Client: The target is a dehydrogenase from Halieaceae.

Target sequence: MNDTQYLQYCRNLWQQFSDTLNKRCASLDDEHPLRLLATEFARLADDQEDLYRDGPDLIMRLFSHHPEFAPTLPRTLLWFLGGDCLHVLTEEEIAVFQQLDDERQAFATKGETFDYGSAAAARLPFAQVPQQKSGQNY

Starting nanobody, numbered sequentially along the chain: EVQLVESGGGLVQPGGSLTLSCAASGFTISRYDMAWYRQAPGKKRELVAYIFHFGRTDYMKSVKGRFTISRDNAKNSVYLQMNSLRAEDTAVYYCAAAKKRYEMDYWGQGTLVTVSS

Structure prediction before any mutation:
Amino acid sequence: MNDTQYLQYCRNLWQQFSDTLNKRCASLDDEHPLRLLATEFARLADDQEDLYRDGPDLIMRLFSHHPEFAPTLPRTLLWFLGGDCLHVLTEEEIAVFQQLDDERQAFATKGETFDYGSAAAARLPFAQVPQQKSGQNY
Amino acid sequence: EVQLVESGGGLVQPGGSLTLSCAASGFTISRYDMAWYRQAPGKKRELVAYIFHFGRTDYMKSVKGRFTISRDNAKNSVYLQMNSLRAEDTAVYYCAAAKKRYEMDYWGQGTLVTVSS
């Protein structure tokens, strides 16, 4: 999986999460804070430069105010977007993502197909609800 | 205390090569994008090479194909391999770290590269 394919894969993850969040918020009042936030998620899906710049802050706002959504966000998006999102990942998860990046690039150099989604699912522990453990998850 | 310390600068002939190193302390680079900037006398500081925490690299047009940025998270270090050096590459080179993309939080003090016949 080359860098262009990786970027498109991550954008698709954002689009899917955004669509799900907005569908869940459809019955809320137009000025409800969560519905307004969901609209911003949809807006960032349209432009990759806006996603890079504003995506991390948007995720952190979601987690701060609506922590029930933390388990539904793909961990790959936290890695991809970086910034404050990386503090949510454990050291174990960071090491897995580094290995996945090395492998996807190695497969791309050889012209071979790499199923990133399956590889990530097999290696990442099922994401714990964001729960602080002393000295192990950062 | 957060520090970025560049090394490997010096005098080199046109067409020569140099490797710059940047050692980070006080933080782990694995959570940061890293970059090399340069500033020639009387010029504005300019982005030379950028490496994302996930390994993607971007280069300014004039160095693409000649320079290679790399990172070694285990050694907490970043490198700039400079090949086919030209007189216009003469500058002070700075290592920088960004928590938010393209927004540098930390800067090194720089290492001088002089390309002269």

Consultant: Every structure and change in binding discussed here is predicted rather than measured.

Client: In round 1, what's the predicted binding outcome of H to I at position 53 together with R to L at position 101?

Consultant: The binder's H53, in CDR2, lies against target W79 and L86 and hydrogen-bonds to the W79 backbone. Its R101, in CDR3, touches target Y52 and bonds to the backbone of target F80. The prediction is a large reduction, so the starting design remains the parent. No reliable bound structure emerges, and neither mutation can be blamed alone.

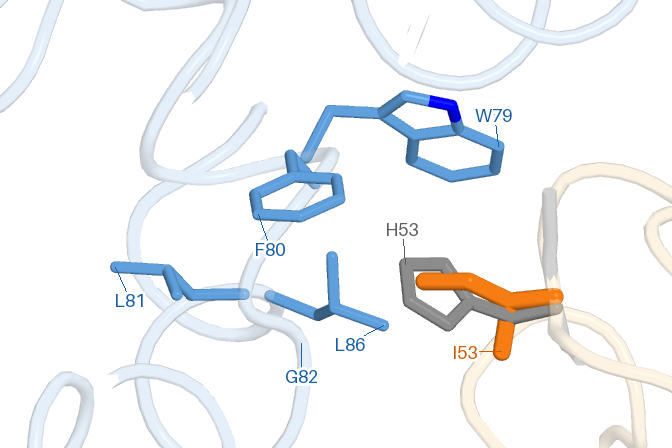
H to I at position 53, overlaid on the parent's pose, with the old side chain gray, the new one orange and target residues, including W79 and L86, blue. In every panel, a dashed line is a polar contact in that particular model; the text follows the consensus of the predictions, so the two can differ.

Client: Is F to R at position 54 worth pursuing for binding?

Consultant: F54, in the binder's CDR2, nestles against target Y6, W79 and F80, while its backbone bonds to target R104. No, the variant is predicted to bind far worse. Its placement is uncertain, but a charged side chain probably suits these aromatic neighbours poorly.

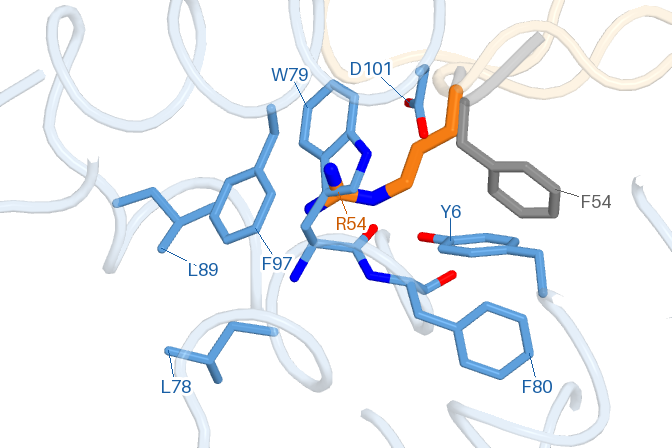
F to R at position 54, overlaid on the parent's pose near target Y6, W79 and F80.

Client: Does H to T at position 53 make the modelled binder stickier?

Consultant: The histidine supplies the bond to target W79 and packing against target W79 and L86. No, the binder is expected to be much less sticky. No convincing complex forms, perhaps because threonine is too short to make the same bond.

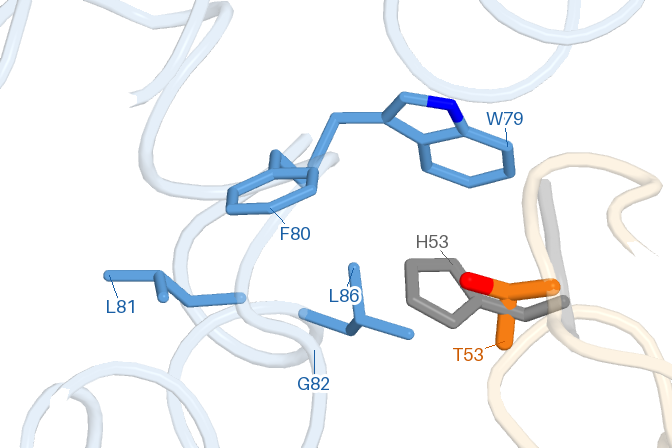
H to T at position 53, overlaid on the parent's pose beside target W79 and L86.

Client: Is the variant with R to Y at position 101 predicted to bind worse?

Consultant: The arginine touches target Y52 and bonds to the backbone of target F80. No, it is predicted to bind better, and it becomes the parent. Tyrosine gives up that bond and rests against target Y52 and R53. Binder F52 also gains contact with target Y52, and binder R56 with target L7. Removing a positive charge near target R53 may let the loops settle more comfortably.

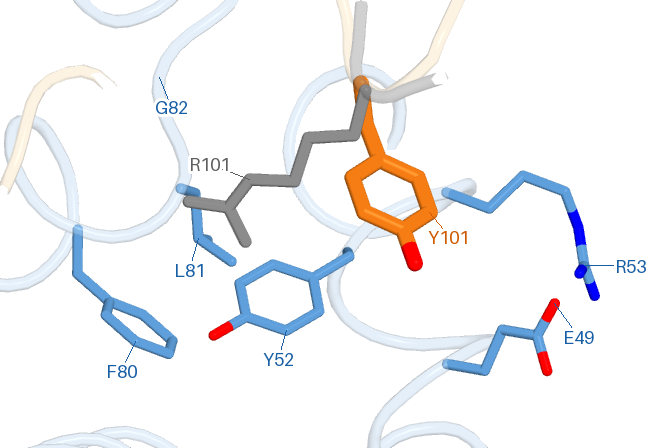
R to Y at position 101, with target E49, Y52, R53 and F80.

Client: For round 5, judge F to V at position 52: does computed binding drop?

Consultant: The binder's F52, in CDR2, leans on target Y52. Yes, predicted binding drops, and the parent stays. Valine only grazes that tyrosine, which suggests that the ring's reach matters.

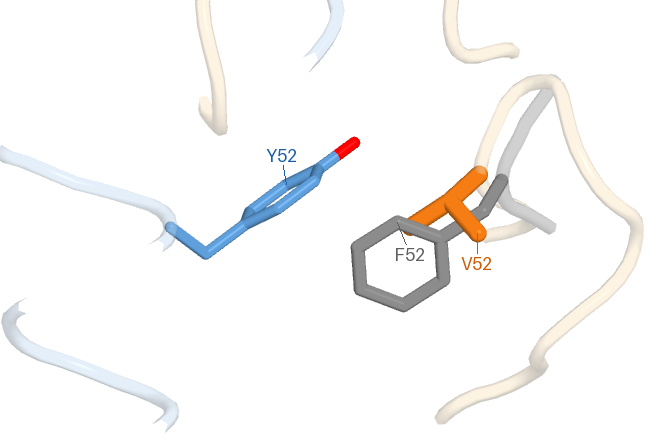
F to V at binder position 52, beside target Y52.

Client: What's the outcome of R to V at position 31 with K to N at position 99?

Consultant: In this parent, R31 of CDR1 touches target L86 and I94, bonds to the backbone of target L89 and forms a salt bridge with target E91. K99 of CDR3 shares a backbone hydrogen bond with target G83. No meaningful shift is predicted, and neither mutation is kept.

Valine retains only the packing, and asparagine just brushes target G83 and D84. Elsewhere, binder S30 bonds to target Q98, while binder D33 and H53 meet target Y52. Gains and losses may cancel.

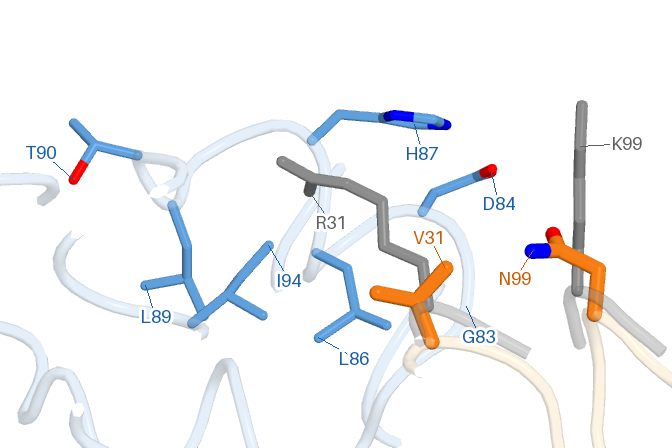
R to V at position 31 and K to N at position 99, with target G83, D84, L86 and I94.

Client: Is H to T at position 53 expected to make the current parent stickier?

Consultant: Here too, the histidine bonds to target W79 and touches target L86. No, it comes out far less sticky in the prediction, again without a dependable pose. Having tyrosine at binder position 101 apparently cannot make up for the loss.

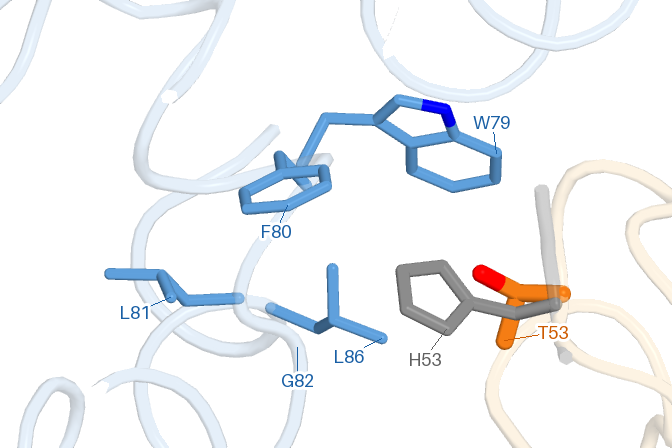
H to T at position 53, superimposed on the parent's pose near target W79, G82 and L86.

Client: Is the variant with F to G at position 52 expected to bind worse?

Consultant: That phenylalanine rests on target Y52. Yes, predicted binding is far worse, with no trustworthy placement on the target. Glycine removes the side chain and loosens the backbone, either of which could explain a steeper loss than with valine.

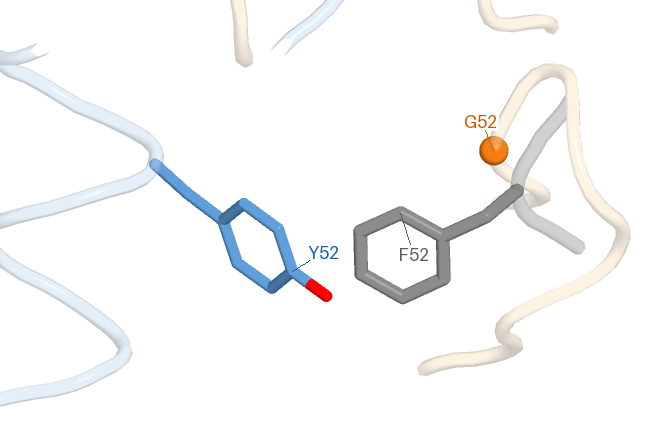
F to G at binder position 52, with target Y52.

Client: For round 9, judge R to L at position 31 plus R to I at position 56: does modelled binding drop?

Consultant: Binder R31 touches target L86 and I94, with polar links to target L89 and E91. R56, in CDR2, lies against target D3 and L7. No, predicted binding climbs sharply, and this becomes the parent.

Leucine contacts target W79, L86 and I94, and isoleucine contacts target D3, Y6 and L7, though binder F54 loses touch with target W79. Both patches are largely hydrophobic, so they plausibly prefer nonpolar side chains to arginines, which are costly to pull out of water. The credit belongs to the pair, since neither is tried alone.

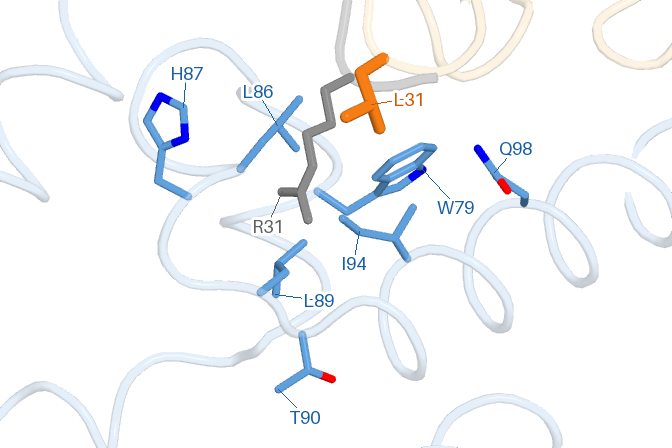
R to L at position 31, with target W79, L86 and I94.

Client: What does H to I at position 53 do to predicted binding by itself?

Consultant: The histidine now touches target W79 and bonds to its backbone. A reduction is predicted, so the parent stands. Isoleucine reaches target W79 and L86, but its side chain cannot hydrogen-bond, which is the likely cost.

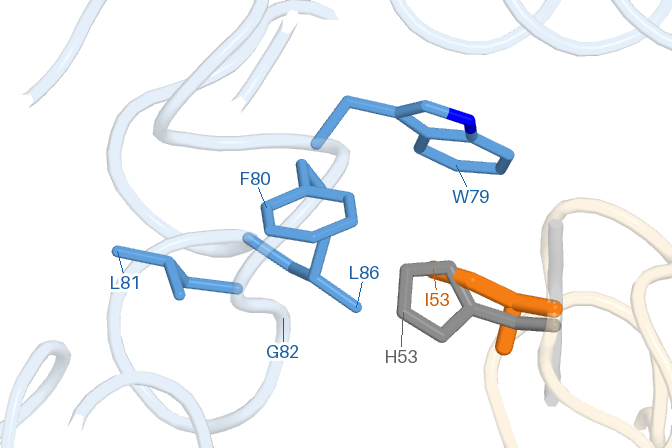
H to I at position 53, beside target W79 and L86.

Client: Is F to L at position 54 worth pursuing?

Consultant: The parent's F54 sits among target Y6, Y52 and F80, with its backbone bonded to target R104. No, the variant is expected to bind much worse. Leucine touches only target W79 and F80. The bond to target R104 disappears, as does one between the binder's G55 backbone and target Q105, so the ring may help position this stretch of loop.

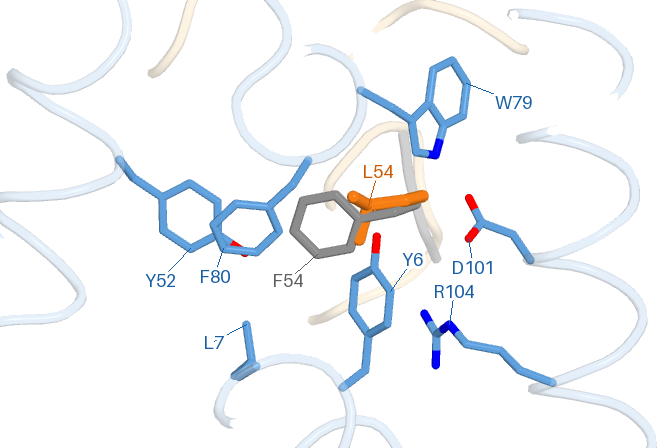
F to L at position 54, with target Y6, W79, F80 and R104.

Client: Is H to V at position 53 predicted to make the binder stickier?

Consultant: The histidine both packs against target W79 and bonds to it. No, the modelled binder is far less sticky. Valine keeps the contact without the bond, suggesting that packing alone is insufficient.

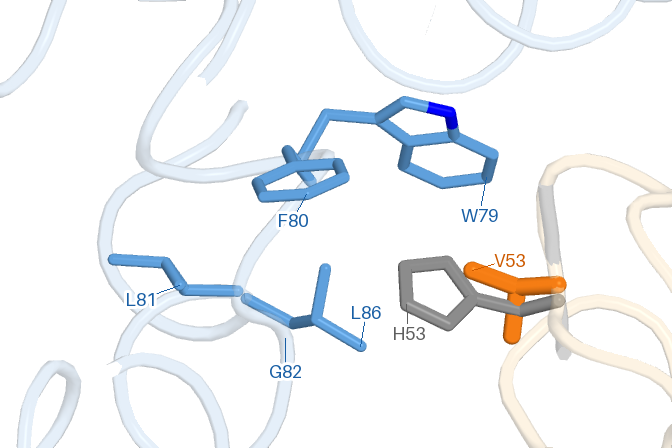
H to V at position 53, near target W79 and G82.

Client: In round 13, is I to F at position 56 expected to weaken binding?

Consultant: The isoleucine fits against target D3, Y6 and L7. Yes, predicted binding is much weaker. Phenylalanine keeps those partners and adds target R104, and binder K99 gains a bond to target H87, but binder L31 loses target W79. The contacts don't readily explain so large a loss, though the bulkier ring may disturb the fit.

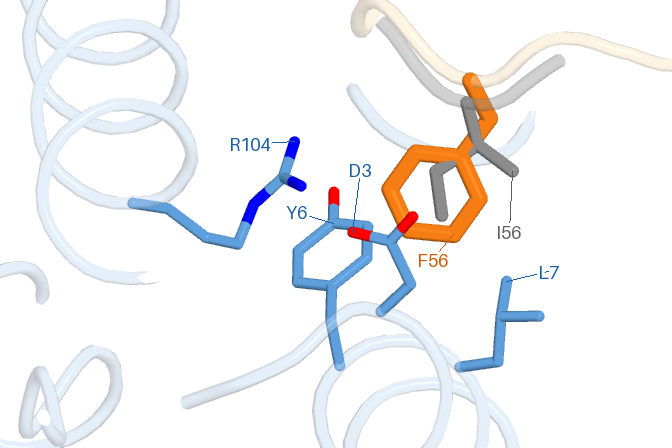
I to F at position 56, with target D3, Y6, L7 and R104.

Client: Judge H to F at position 53: does predicted binding drop?

Consultant: The parent's histidine ring rests on target W79 and bonds to its backbone. Yes, computed binding drops steeply. Phenylalanine touches target W79, G82 and L86 but lacks that bond, and target Q105 switches its backbone partner from binder G55 to F54. A ring here seems to need histidine's polar nitrogen.

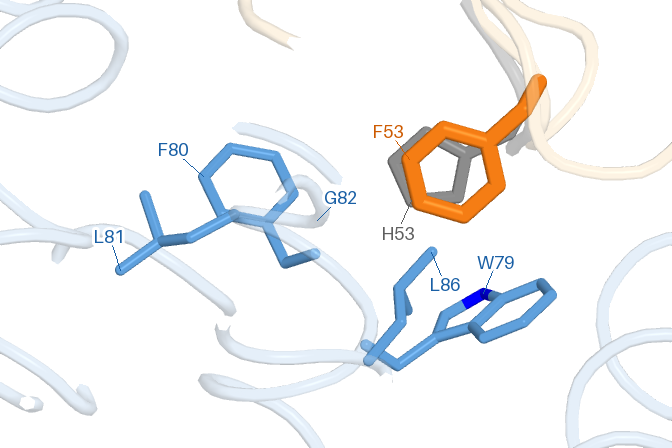
H to F at position 53, with target W79, G82 and L86.

Client: What's the computed binding outcome of F to I at position 54?

Consultant: The phenylalanine contacts target Y6, Y52 and F80 and bonds through its backbone to target R104. The prediction is a reduction, leaving the parent in place. Isoleucine meets target Y6, W79 and F80 and preserves the backbone bond, which may be why it costs less than leucine.

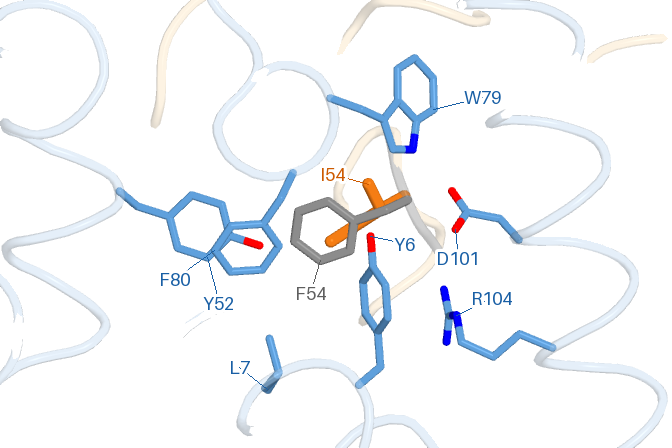
F to I at position 54, among target Y6, W79, F80 and R104.

Client: Is Y to G at position 101 worth pursuing?

Consultant: The tyrosine currently lies against target E49, Y52 and R53. Yes, the variant is predicted to bind better and becomes the parent. Glycine itself hardly reaches target Y52, but binder D33 and H53 now hydrogen-bond to that residue, and binder Y102 packs against it. Binder L31 loses contact with target I94. The extra room or flexibility probably lets other residues close around the target's tyrosine.

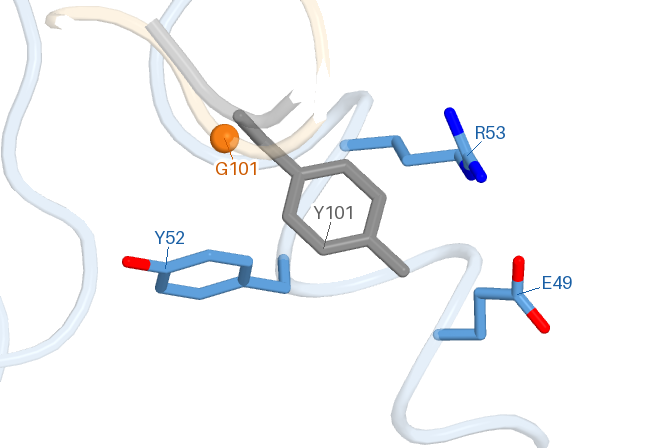
Y to G at position 101, with target E49, Y52 and R53.

Client: Do D to P at position 33 and H to S at position 53 make the modelled binder stickier?

Consultant: Binder D33, in CDR1, and H53 both bond to target Y52, and the histidine still holds target W79. No, the pair is predicted to be much less sticky, with no credible bound arrangement. Proline cannot replace aspartate's bond and serine may be too short, but their effects cannot be separated.

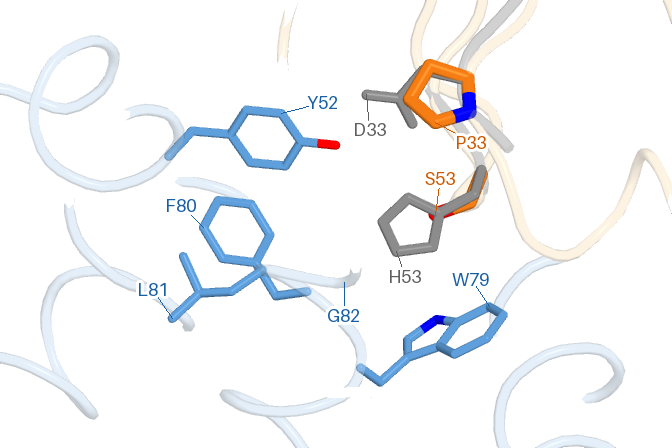
D to P at position 33 and H to S at position 53, with target Y52 and W79.

Client: Is this parent predicted to bind worse with F to R at position 54?

Consultant: Its phenylalanine touches target Y6, L7, Y52 and F80, with the backbone bond to target R104. Yes, far worse in the prediction. Arginine retains target Y6 and F80 and bonds to the latter's backbone, but loses the other contacts. Binder H53 also loses its bond to target Y52, and binder Y102 its contact with target R53. A flexible, charged chain seems a poor substitute for the ring.

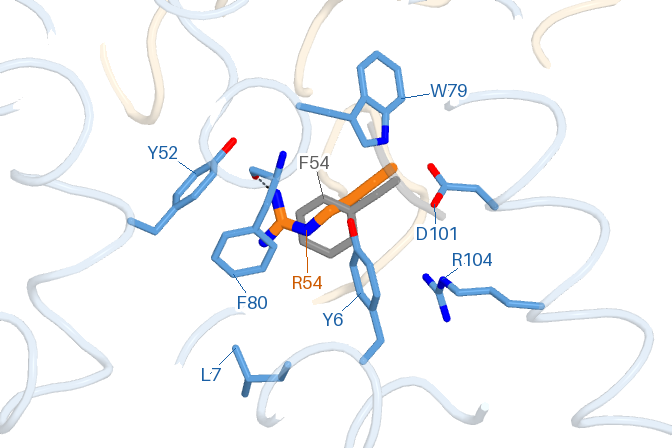
F to R at position 54, with target Y6, L7, Y52 and F80.

Client: Which design ranks highest overall?

Consultant: The one from round 16, predicted to bind far better than the start and with a confidently modelled interface. It carries R to L at position 31, R to I at position 56 and R to G at position 101.

Its sequence: EVQLVESGGGLVQPGGSLTLSCAASGFTISLYDMAWYRQAPGKKRELVAYIFHFGITDYMKSVKGRFTISRDNAKNSVYLQMNSLRAEDTAVYYCAAAKKGYEMDYWGQGTLVTVSS

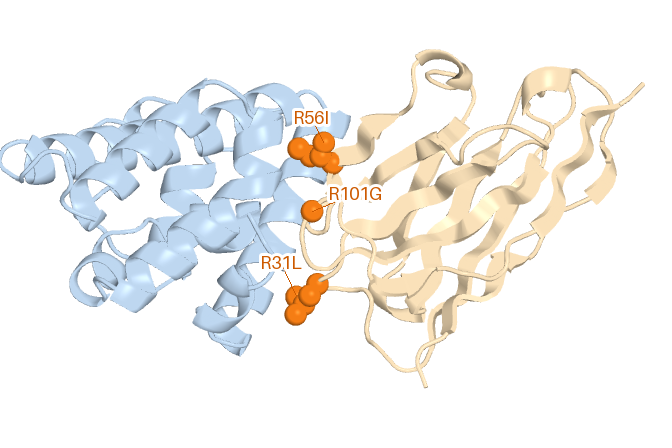
The whole final complex, with the target pale blue, the binder pale orange and side chains that differ from the start as orange spheres.

Client: What does this target want from a binder?

Consultant: The predictions favor an interface centred on CDR2. Binder F52 supplies a ring for target Y52, H53 combines packing with a bond to target W79, and F54 fills the aromatic patch around target Y6 and F80. They favor medium-sized aliphatic side chains at binder positions 31 and 56, judged as a pair. At position 101 they prefer glycine, apparently so that binder D33, H53 and Y102 can engage target Y52.

They disfavor shrinking binder position 52, replacing H53 or F54 with any residue tried, and putting phenylalanine at position 56. Touching more of the target is no guarantee of better predicted binding.